# Substitutions in a nanobody designed against the chaperone Skp

The target was the periplasmic chaperone for outer membrane proteins Skp, from Mucilaginibacter.

Target sequence: MRKLFKVTLLALSLLFVGKFSNAQSKIGYVDFQSIVSQMPEAKTIKPQIDAYQKQFVTQLTAMNNELQTKGKAFQDQSKTMTDAVKATKQAELQDLQKKMQDYQATAQQQVDAKSNELVKPVTDKARAAVNDVAKEKGVNYVLDSSQGSALLVSNDGTDLTASVKTKLGIK

Starting nanobody, numbered sequentially along the chain: QVQLAESGGGLVQPGGSLRLSCSASGGTDDIYVMGWYRQAPGKQRELVASIRNGIVVTTNYADSVKGRFTISRDNVEKRVYLEMNNLKPEDTAVYYCNAKEILGEYWGQGTQVTVSS

Modelled complex:
Amino acid sequence: MRKLFKVTLLALSLLFVGKFSNAQSKIGYVDFQSIVSQMPEAKTIKPQIDAYQKQFVTQLTAMNNELQTKGKAFQDQSKTMTDAVKATKQAELQDLQKKMQDYQATAQQQVDAKSNELVKPVTDKARAAVNDVAKEKGVNYVLDSSQGSALLVSNDGTDLTASVKTKLGIK
Amino acid sequence: QVQLAESGGGLVQPGGSLRLSCSASGGTDDIYVMGWYRQAPGKQRELVASIRNGIVVTTNYADSVKGRFTISRDNVEKRVYLEMNNLKPEDTAVYYCNAKEILGEYWGQGTQVTVSS
């Protein structure tokens, strides 16, 4: 009875060891850039950024026109100005140019933030689809195989790209 | 899929000049940044110069090349150039063209620049 119970427990433990001996992490890969760029949501991003950008381009154009107008007026009138008036007008032109540079820098930061805001839900959706396909295929880690990625060799991994595209309803 | 082709690399003496060219083809309508990176043996790839088509066109240069290198772009041909003047041995590297879309990034195969006596 005791010896048979010990043999049975050892046999059960060997069955569990065999069951877990295949627990190596499985690695897949996906061309993430190809997936994201083909999503319908991705196609709306550029038009939205272009529309958002337009307000800043309009303001910078107006500021540049003011700089050109005042610069020309200064150039045309400078021979009849006192040194004090020249200094004041030069300071005004320099101030306007600095305001334009500061506005352009701030506007570019806002456009970049808007781009990131628009990109995030698209990449989040693609990432969720990658995760779902990885679970369905028993893959523990997925590497990006897009052009310029760190992935040099993928011979022993599973390519999930087609399955992820199917999950997202593309192609 | 965007494809990048570099040209203009070679061997040059210190103080010399080279002009690198990179052409972009295949689905290039959404490229908003193009630029040059370089990688010397045993070093990490580093930005050399970039040109961004944002609200206005802006350029960015590594400190080590400011005043010596000039980046320019031909928007019609989707081509970028790097004028490299007053070259130094420290500029020896493989130079890679890079292009960015909002949702993609692309690399050329590289062109060798060697600055040696």
């Amino acid at each position: 009875m005791r010896k048979l119970f010990k043999v049975t427990l050892l046999a059960l433990s060997l069955l569990f060891v065999g069951k877990f001996s295949n627990a190596q992490s499985k690695i897949g890969y996906v061309d993430f850039q190809s997936i994201v760029s083909q999503m319908p949501e991705a196609k709306t991003i550029k038009p939205q950024i272009d529309a958002y950008q337009k307000q800043f381009v309009t303001q910078l154009t107006a500021m540049n026109n003011e700089l050109q107008t005042k610069g020309k007026a200064f150039q045309d009138q400078s021979k009849t100005m006192t040194d004090a008036v020249k200094a004041t007008k030069q300071a005004e032109l320099q101030d306007l140019q600095k305001k334009m540079q500061d506005y352009q820098a701030t506007a570019q930061q806002q456009v970049d933030a808007k781009s990131n805001e628009l990109v995030k839900p698209v990449t989040d959706k693609a990432r969720a689809a990658v995760n779902d396909v990885a679970k369905e295929k028993g893959v523990n880690y997925v590497l990006d195989s897009s052009q310029g990625s760190a992935l040099l060799v993928s011979n022993d991994g599973t390519d999930l790209t087609a399955s992820v595209k199917t999950k997202l309803g593309i192609k | 899929q965007v494809q990048l082709a570099e040209s203009g690399g070679g061997l040059v003496q210190p103080g010399g000049s080279l002009r690198l060219s990179c052409s972009a083809s295949g689905g290039t309508d959404d490229i908003y940044v193009m630029g040059w990176y370089r990688q010397a043996p045993g070093k990490q790839r580093e930005l050399v110069a970039s040109i961004r088509n944002g609200i206005v066109v802006t350029t960015n240069y590594a400190d080590s090349v400011k005043g010596r290198f000039t980046i320019s772009r031909d928007n019609v041909e989707k081509r970028v150039y790097l004028e490299m003047n007053n070259l130094k041995p420290e500029d020896t590297a493989v130079y890679y063209c890079n292009a960015k879309e909002i949702l993609g990034e692309y690399w050329g195969q590289g062109t060798q620049v060697t600055v040696s006596s």

All structures and all shifts in binding described here were computed, and none was checked by experiment.

## Ile55 to Leu

Changing Ile55 to Leu in the binder's CDR2 loop lowered predicted affinity. Isoleucine had rested against a largely hydrophobic patch on the target's helices, made of Phe56, Val57, Leu60, Ala107 and Val111, and had formed a backbone hydrogen bond to target Gln108. Leucine kept that bond and reached target Gln53, but lost Val57 and Val111.

The two side chains are the same size and differ in where they branch, so shape was the likely cause. The starting design remained the reference, the best design so far and the basis for the next mutant.

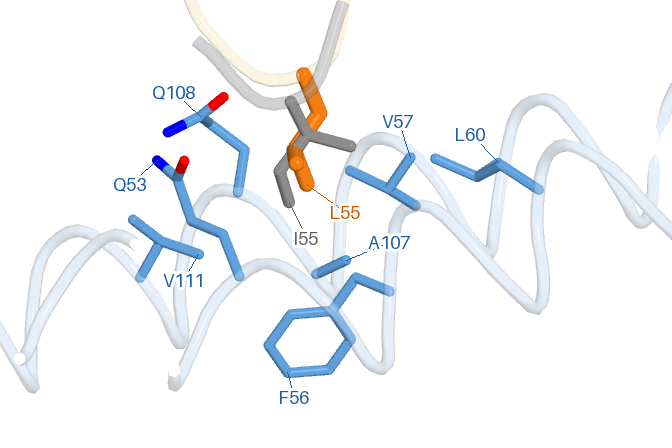
Ile55 to Leu, with the old side chain in gray, the new one in orange, and target residues including Phe56, Val57 and Val111 in blue. These views use one predicted model apiece and draw its polar contacts as dashes; the text counts only contacts that most of the models share.

## Ile102 to Arg

The mutant carrying Ile102 to Arg in CDR3 came out ahead in the prediction. Isoleucine had lain against target Ile45, Lys46 and Ile49, and arginine kept Ile45 and Ile49. Elsewhere, binder Leu103 gained contact with target Val122, while binder Tyr106 lost contact with target Gln147.

Arginine can lay its hydrocarbon stem along a nonpolar surface while its charged tip stays hydrated, which may have suited this site. No new salt bridge appeared, however, and the contacts explained the gain only in part. This mutant became the reference.

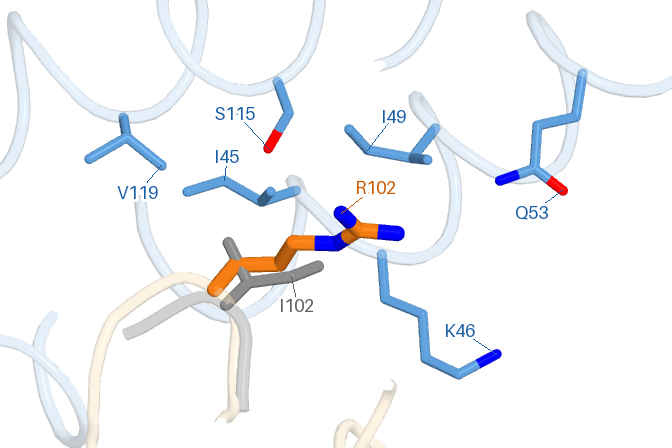
Ile102 to Arg, shown with target residues including Ile45, Lys46 and Ile49.

## Gly54 to Val

Predicted affinity rose with Gly54 to Val in CDR2. Glycine had only grazed target Gln53 and Gln108. Valine settled against target Gln108 and Val111 and made a backbone hydrogen bond to Gln108. Next door, binder Ile55 moved its own backbone hydrogen bond from Gln108 to Gln53 and now leaned on Gln108.

A side chain here added contact surface, and replacing a flexible glycine may also have steadied the loop. Val54 joined Arg102 in the reference.

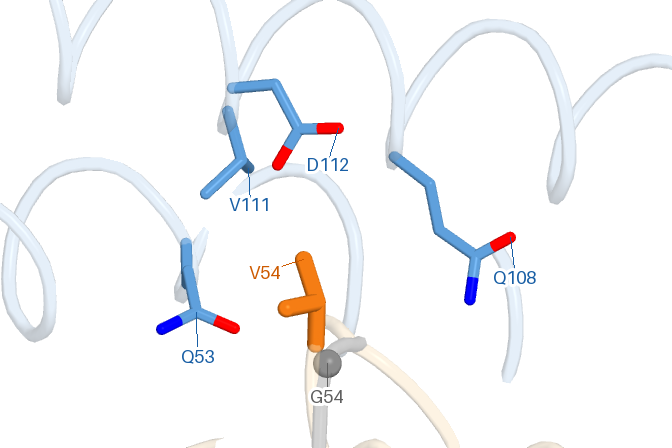
Gly54 to Val beside target Gln53, Gln108, Val111 and Asp112.

## Asp29 to Ala

Asp29 to Ala in CDR1 left predicted binding about the same. Both residues made only glancing contact with target Lys46, so the negative charge had probably contributed little. In this model, binder Arg102 also picked up contact with target Ile49 and a salt bridge to target Asp112, without any net benefit. The substitution was not kept.

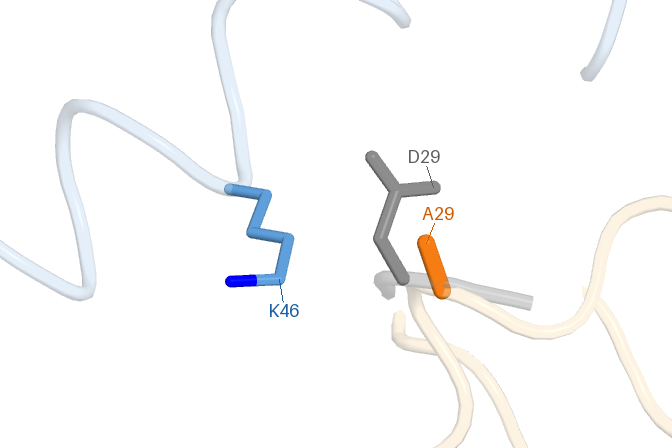
Asp29 to Ala, shown with target Lys46.

## Asp29 to Glu

The mutant with Asp29 to Glu finished roughly level with the reference in silico. Glutamate carries the same charge on a longer side chain, yet it too stayed at the margin of target Lys46. Since neither removing nor extending the acid mattered, position 29 appeared to lie outside the working interface. Asp29 was retained.

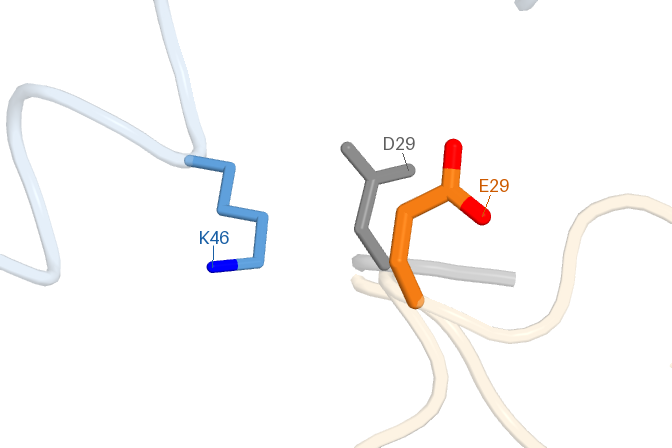
Asp29 to Glu, with target Lys46 drawn alongside.

## Leu103 to Gln

Predicted affinity fell steeply with Leu103 to Gln in CDR3. Leucine had nestled among target Val36, Ala42, Ile45, Val119 and Val122, all nonpolar helix residues. The mutant could not be placed reliably on the target, so its contacts were unknown.

An amide buried in such a pocket would give up hydrogen bonds to water and find few replacements, a plausible reason for the loss. The reference kept Leu103.

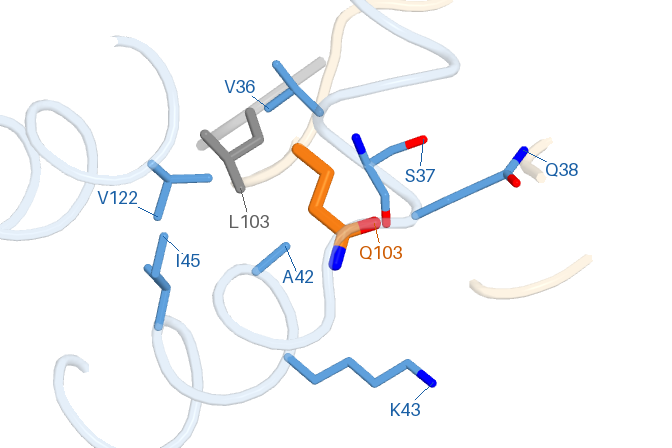
Leu103 to Gln, overlaid on the reference pose, among target residues including Val36, Ala42, Ile45 and Val122.

## Arg102 to Lys

With Arg102 to Lys, the binder was predicted to bind far more weakly. In the reference, this CDR3 arginine lay against target Ile45, whereas the lysine mutant yielded no trustworthy model of the complex.

Positive charge alone was evidently not enough. Arginine's longer reach or its flat guanidinium group may have mattered, though the contacts did not establish either. Arg102 stayed.

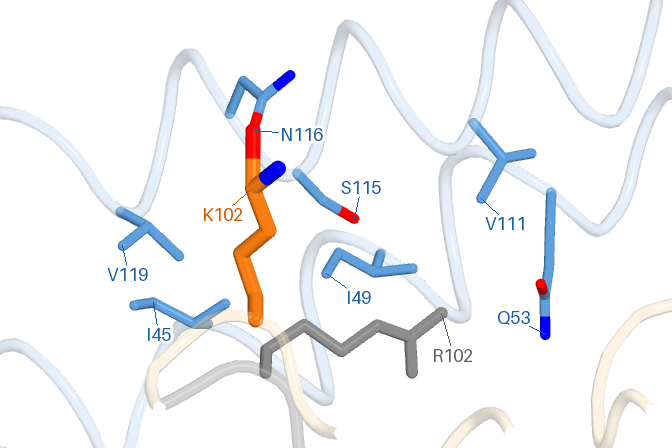
Arg102 to Lys, with target residues including Ile45, Ile49, Ser115 and Val119.

## Arg102 to Leu

Arg102 to Leu underperformed by a wide margin in silico. Where arginine had pressed against target Ile45, leucine merely brushed Ile45, Ile49, Ser115 and Val119. The losses spread across both loops: binder Leu103 parted from target Val122, binder Val54 no longer rested on target Gln108, and binder Ile55 lost its backbone hydrogen bond to target Gln53.

Isoleucine, lysine and leucine had now all trailed arginine, suggesting that its particular length and head group counted for more than hydrophobicity or charge alone. The reference was unchanged.

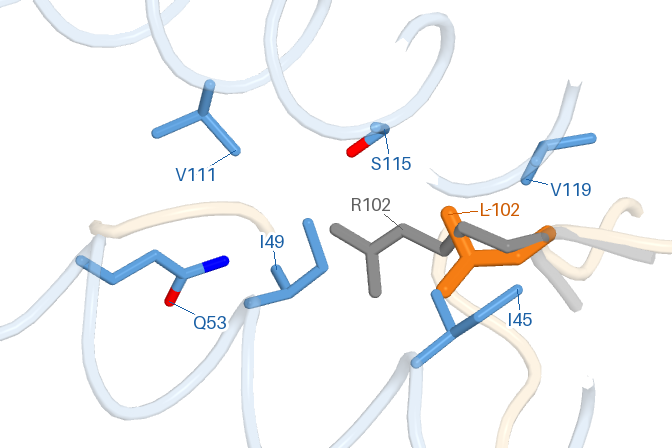
Arg102 to Leu, shown near target Ile45, Ile49, Ser115 and Val119.

## Arg52 to Ile

The CDR2 substitution Arg52 to Ile came out far behind in the prediction. Arginine had formed a salt bridge with target Asp112, which a short, uncharged isoleucine cannot do. No dependable binding arrangement emerged for the mutant, consistent with this ion pair helping to anchor the loop. Arg52 was kept.

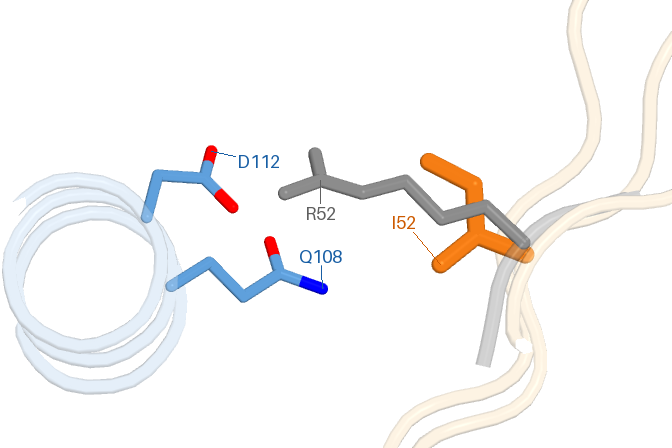
Arg52 to Ile, superimposed on the reference pose, with target Gln108 and Asp112.

## Val54 to Asp

Predicted affinity hardly moved with Val54 to Asp. Valine had contacted target Gln108 and Val111 and made a backbone hydrogen bond to Gln108, whereas aspartate put a negative charge close to target Asp112. Binder Ile55 also lost its hydrogen bond and packing with target Gln53, and binder Arg102 left target Ile45.

In return, Arg102 formed a salt bridge with Asp112, and binder Arg52 came to rest on Gln108. These gains may have offset the losses. It was also possible that much of the benefit at position 54 came simply from replacing glycine. Val54 remained in the reference.

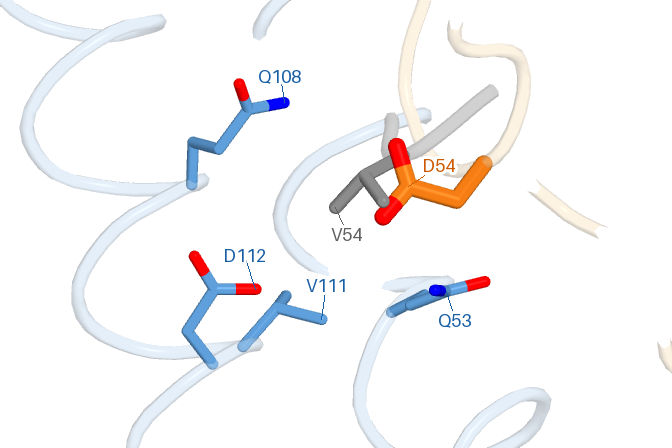
Val54 to Asp, shown with target Gln53, Gln108, Val111 and Asp112.

## Ile55 to Thr

The Ile55 to Thr mutant was far inferior by the computed score. In the reference, isoleucine touched target Gln53, Phe56, Ala107, Gln108 and Val111, with a backbone hydrogen bond to Gln53. Threonine sat against only target Val57. Binder Val54 also lost its backbone hydrogen bond to Gln108, and binder Leu103 drew away from target Val122.

Threonine branches at the beta carbon as isoleucine does, but it is smaller and carries a hydroxyl, which probably made it a poor match for this nonpolar patch. It was not carried forward.

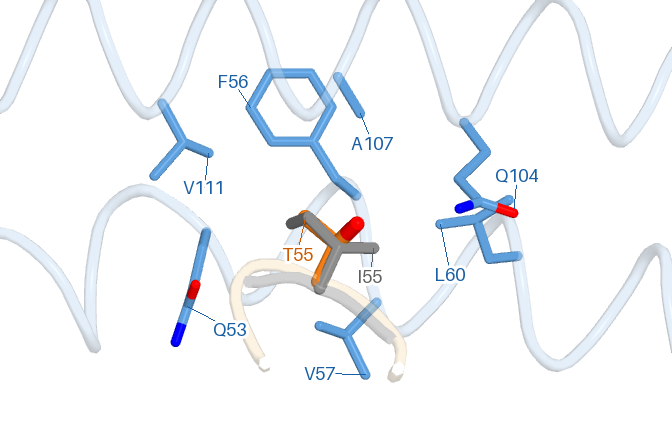
Ile55 to Thr among target residues including Gln53, Phe56, Val57 and Val111.

## Ile55 to Val and Glu105 to Ile

A double mutant, combining Ile55 to Val in CDR2 with Glu105 to Ile in CDR3, outperformed the reference in silico. Val55 no longer packed against target Gln53, but it kept the backbone hydrogen bond to that residue and the contacts with target Phe56, Ala107, Gln108 and Val111. Ile105 made the same backbone hydrogen bond to target Gln33 that glutamate had made.

Valine preserved a nonpolar, beta-branched side chain at position 55, while isoleucine removed a charge at position 105. The nearly unchanged contacts did not explain the gain, and neither substitution was tested alone, so neither could be given the credit. Both entered the reference.

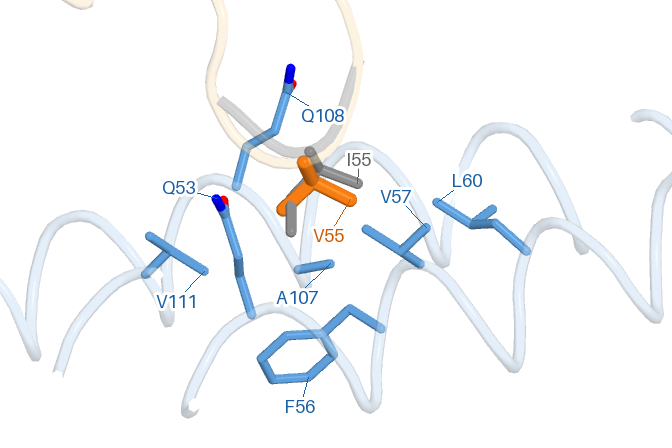
Ile55 to Val from the double mutant, with target residues including Gln53, Phe56, Ala107, Gln108 and Val111.

## Gly104 to Thr

Gly104 to Thr in CDR3 caused a large drop in predicted affinity. Glycine had made only faint contact with target Gln33, and the threonine mutant's position on the target was too uncertain to interpret. A branched side chain may have crowded the site or distorted the backbone next to binder Leu103. The reference kept Gly104.

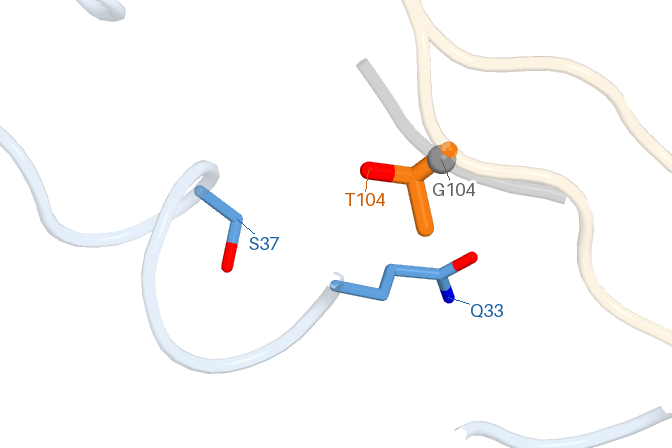
Gly104 to Thr, laid over the reference pose, beside target Gln33 and Ser37.

## Val55 to Tyr

The binder was predicted to bind much more weakly after Val55 to Tyr. Valine had fitted against target Phe56, Ala107, Gln108 and Val111 while its backbone bonded to target Gln53. With tyrosine, no credible complex was obtained.

The aromatic ring was probably too large for the space. Together with the leucine and threonine results, this pointed to a site suited to compact, nonpolar, beta-branched residues. Val55 stayed.

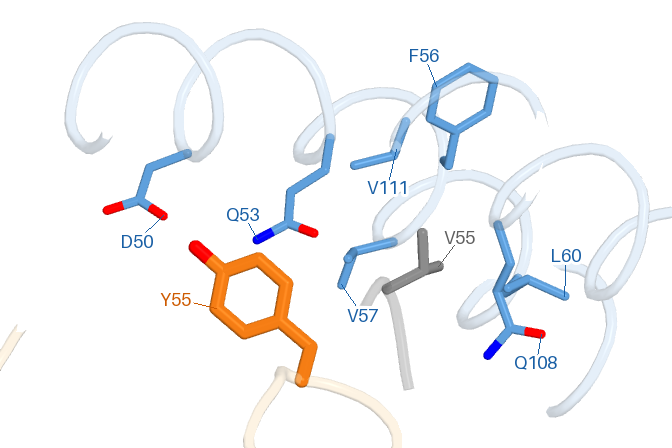
Val55 to Tyr, placed on the reference pose, with target residues including Gln53, Phe56, Val57 and Val111.

## Asp30 to Lys

Asp30 to Lys in CDR1 finished far behind the reference in the prediction. Aspartate had lain against target Lys46, and the mutant could not be positioned with any certainty. Reversing the charge would have brought two lysines together, so repulsion was a reasonable explanation, although the original contact had not been a salt bridge. Asp30 was retained.

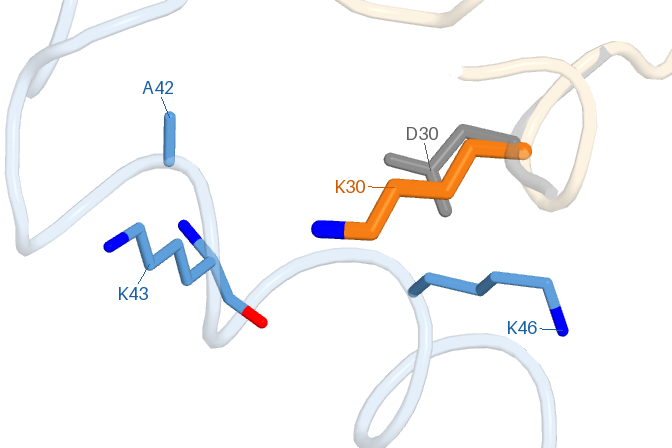
Asp30 to Lys, overlaid on the reference pose, near target Ala42, Lys43 and Lys46.

## Gly104 to Ser

Gly104 to Ser made no appreciable difference to predicted affinity. Serine made fuller contact with target Gln33 than glycine had, and binder Arg102 gained contact with target Ser115, but neither brought an advantage. The tolerance of serine suggested that threonine's extra methyl group, more than its hydroxyl, had been the difficulty. The substitution was not adopted.

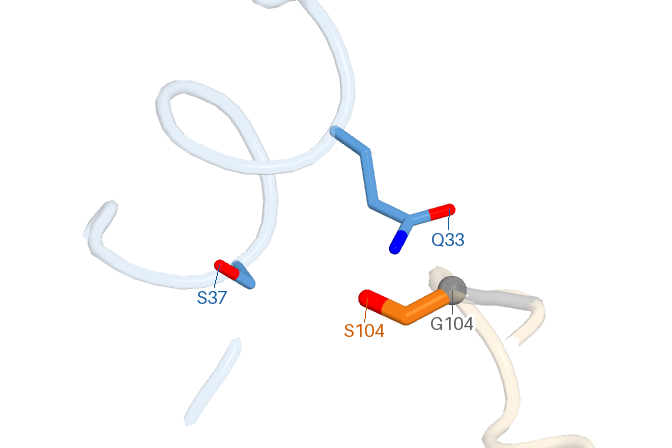
Gly104 to Ser, shown with target Gln33 and Ser37.

## The final design

The best design was the reference established by the double mutant. It carried Gly54 to Val, Ile55 to Val, Ile102 to Arg and Glu105 to Ile. It was predicted to bind far more tightly than the starting nanobody, and its interface was modelled with confidence.

Final sequence: QVQLAESGGGLVQPGGSLRLSCSASGGTDDIYVMGWYRQAPGKQRELVASIRNVVVVTTNYADSVKGRFTISRDNVEKRVYLEMNNLKPEDTAVYYCNAKERLGIYWGQGTQVTVSS

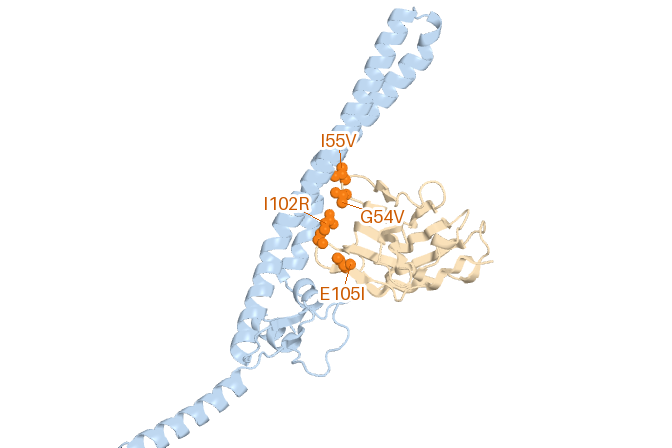
The whole final complex, with the target in pale blue, the binder in pale orange and the side chains that differ from the start as orange spheres.

## What the predictions favored against Skp

The predictions favored a binder that covered two hydrophobic areas on the target's helices. In CDR3, Leu103 occupied the pocket of target Val36, Ala42, Ile45 and Val119. In CDR2, valine or isoleucine at position 55 suited the patch around target Phe56, Ala107 and Val111. Beside it, Val54 was preferred to glycine, although aspartate did about as well as valine.

Around these areas, the favored residues were Arg52 paired with target Asp112, Asp30 next to target Lys46, and specifically arginine at position 102, against target Ile45 and Val119. Backbone hydrogen bonds linked binder Val54, Val55, Ile105 and Trp107 to target Gln108, Gln53, Gln33 and Gln147, respectively. Ile105 was assessed only together with Val55, and the contacting binder residues Val56, Tyr106 and Trp107 were never varied. Position 29 accepted alanine or either acid, and position 104 accepted glycine or serine.

The predictions argued against the polar residues Gln103 and Thr55 in the hydrophobic areas, and against leucine or a bulky tyrosine at position 55. They also disfavored giving up either arginine, placing lysine at position 30, or putting a branched threonine at position 104.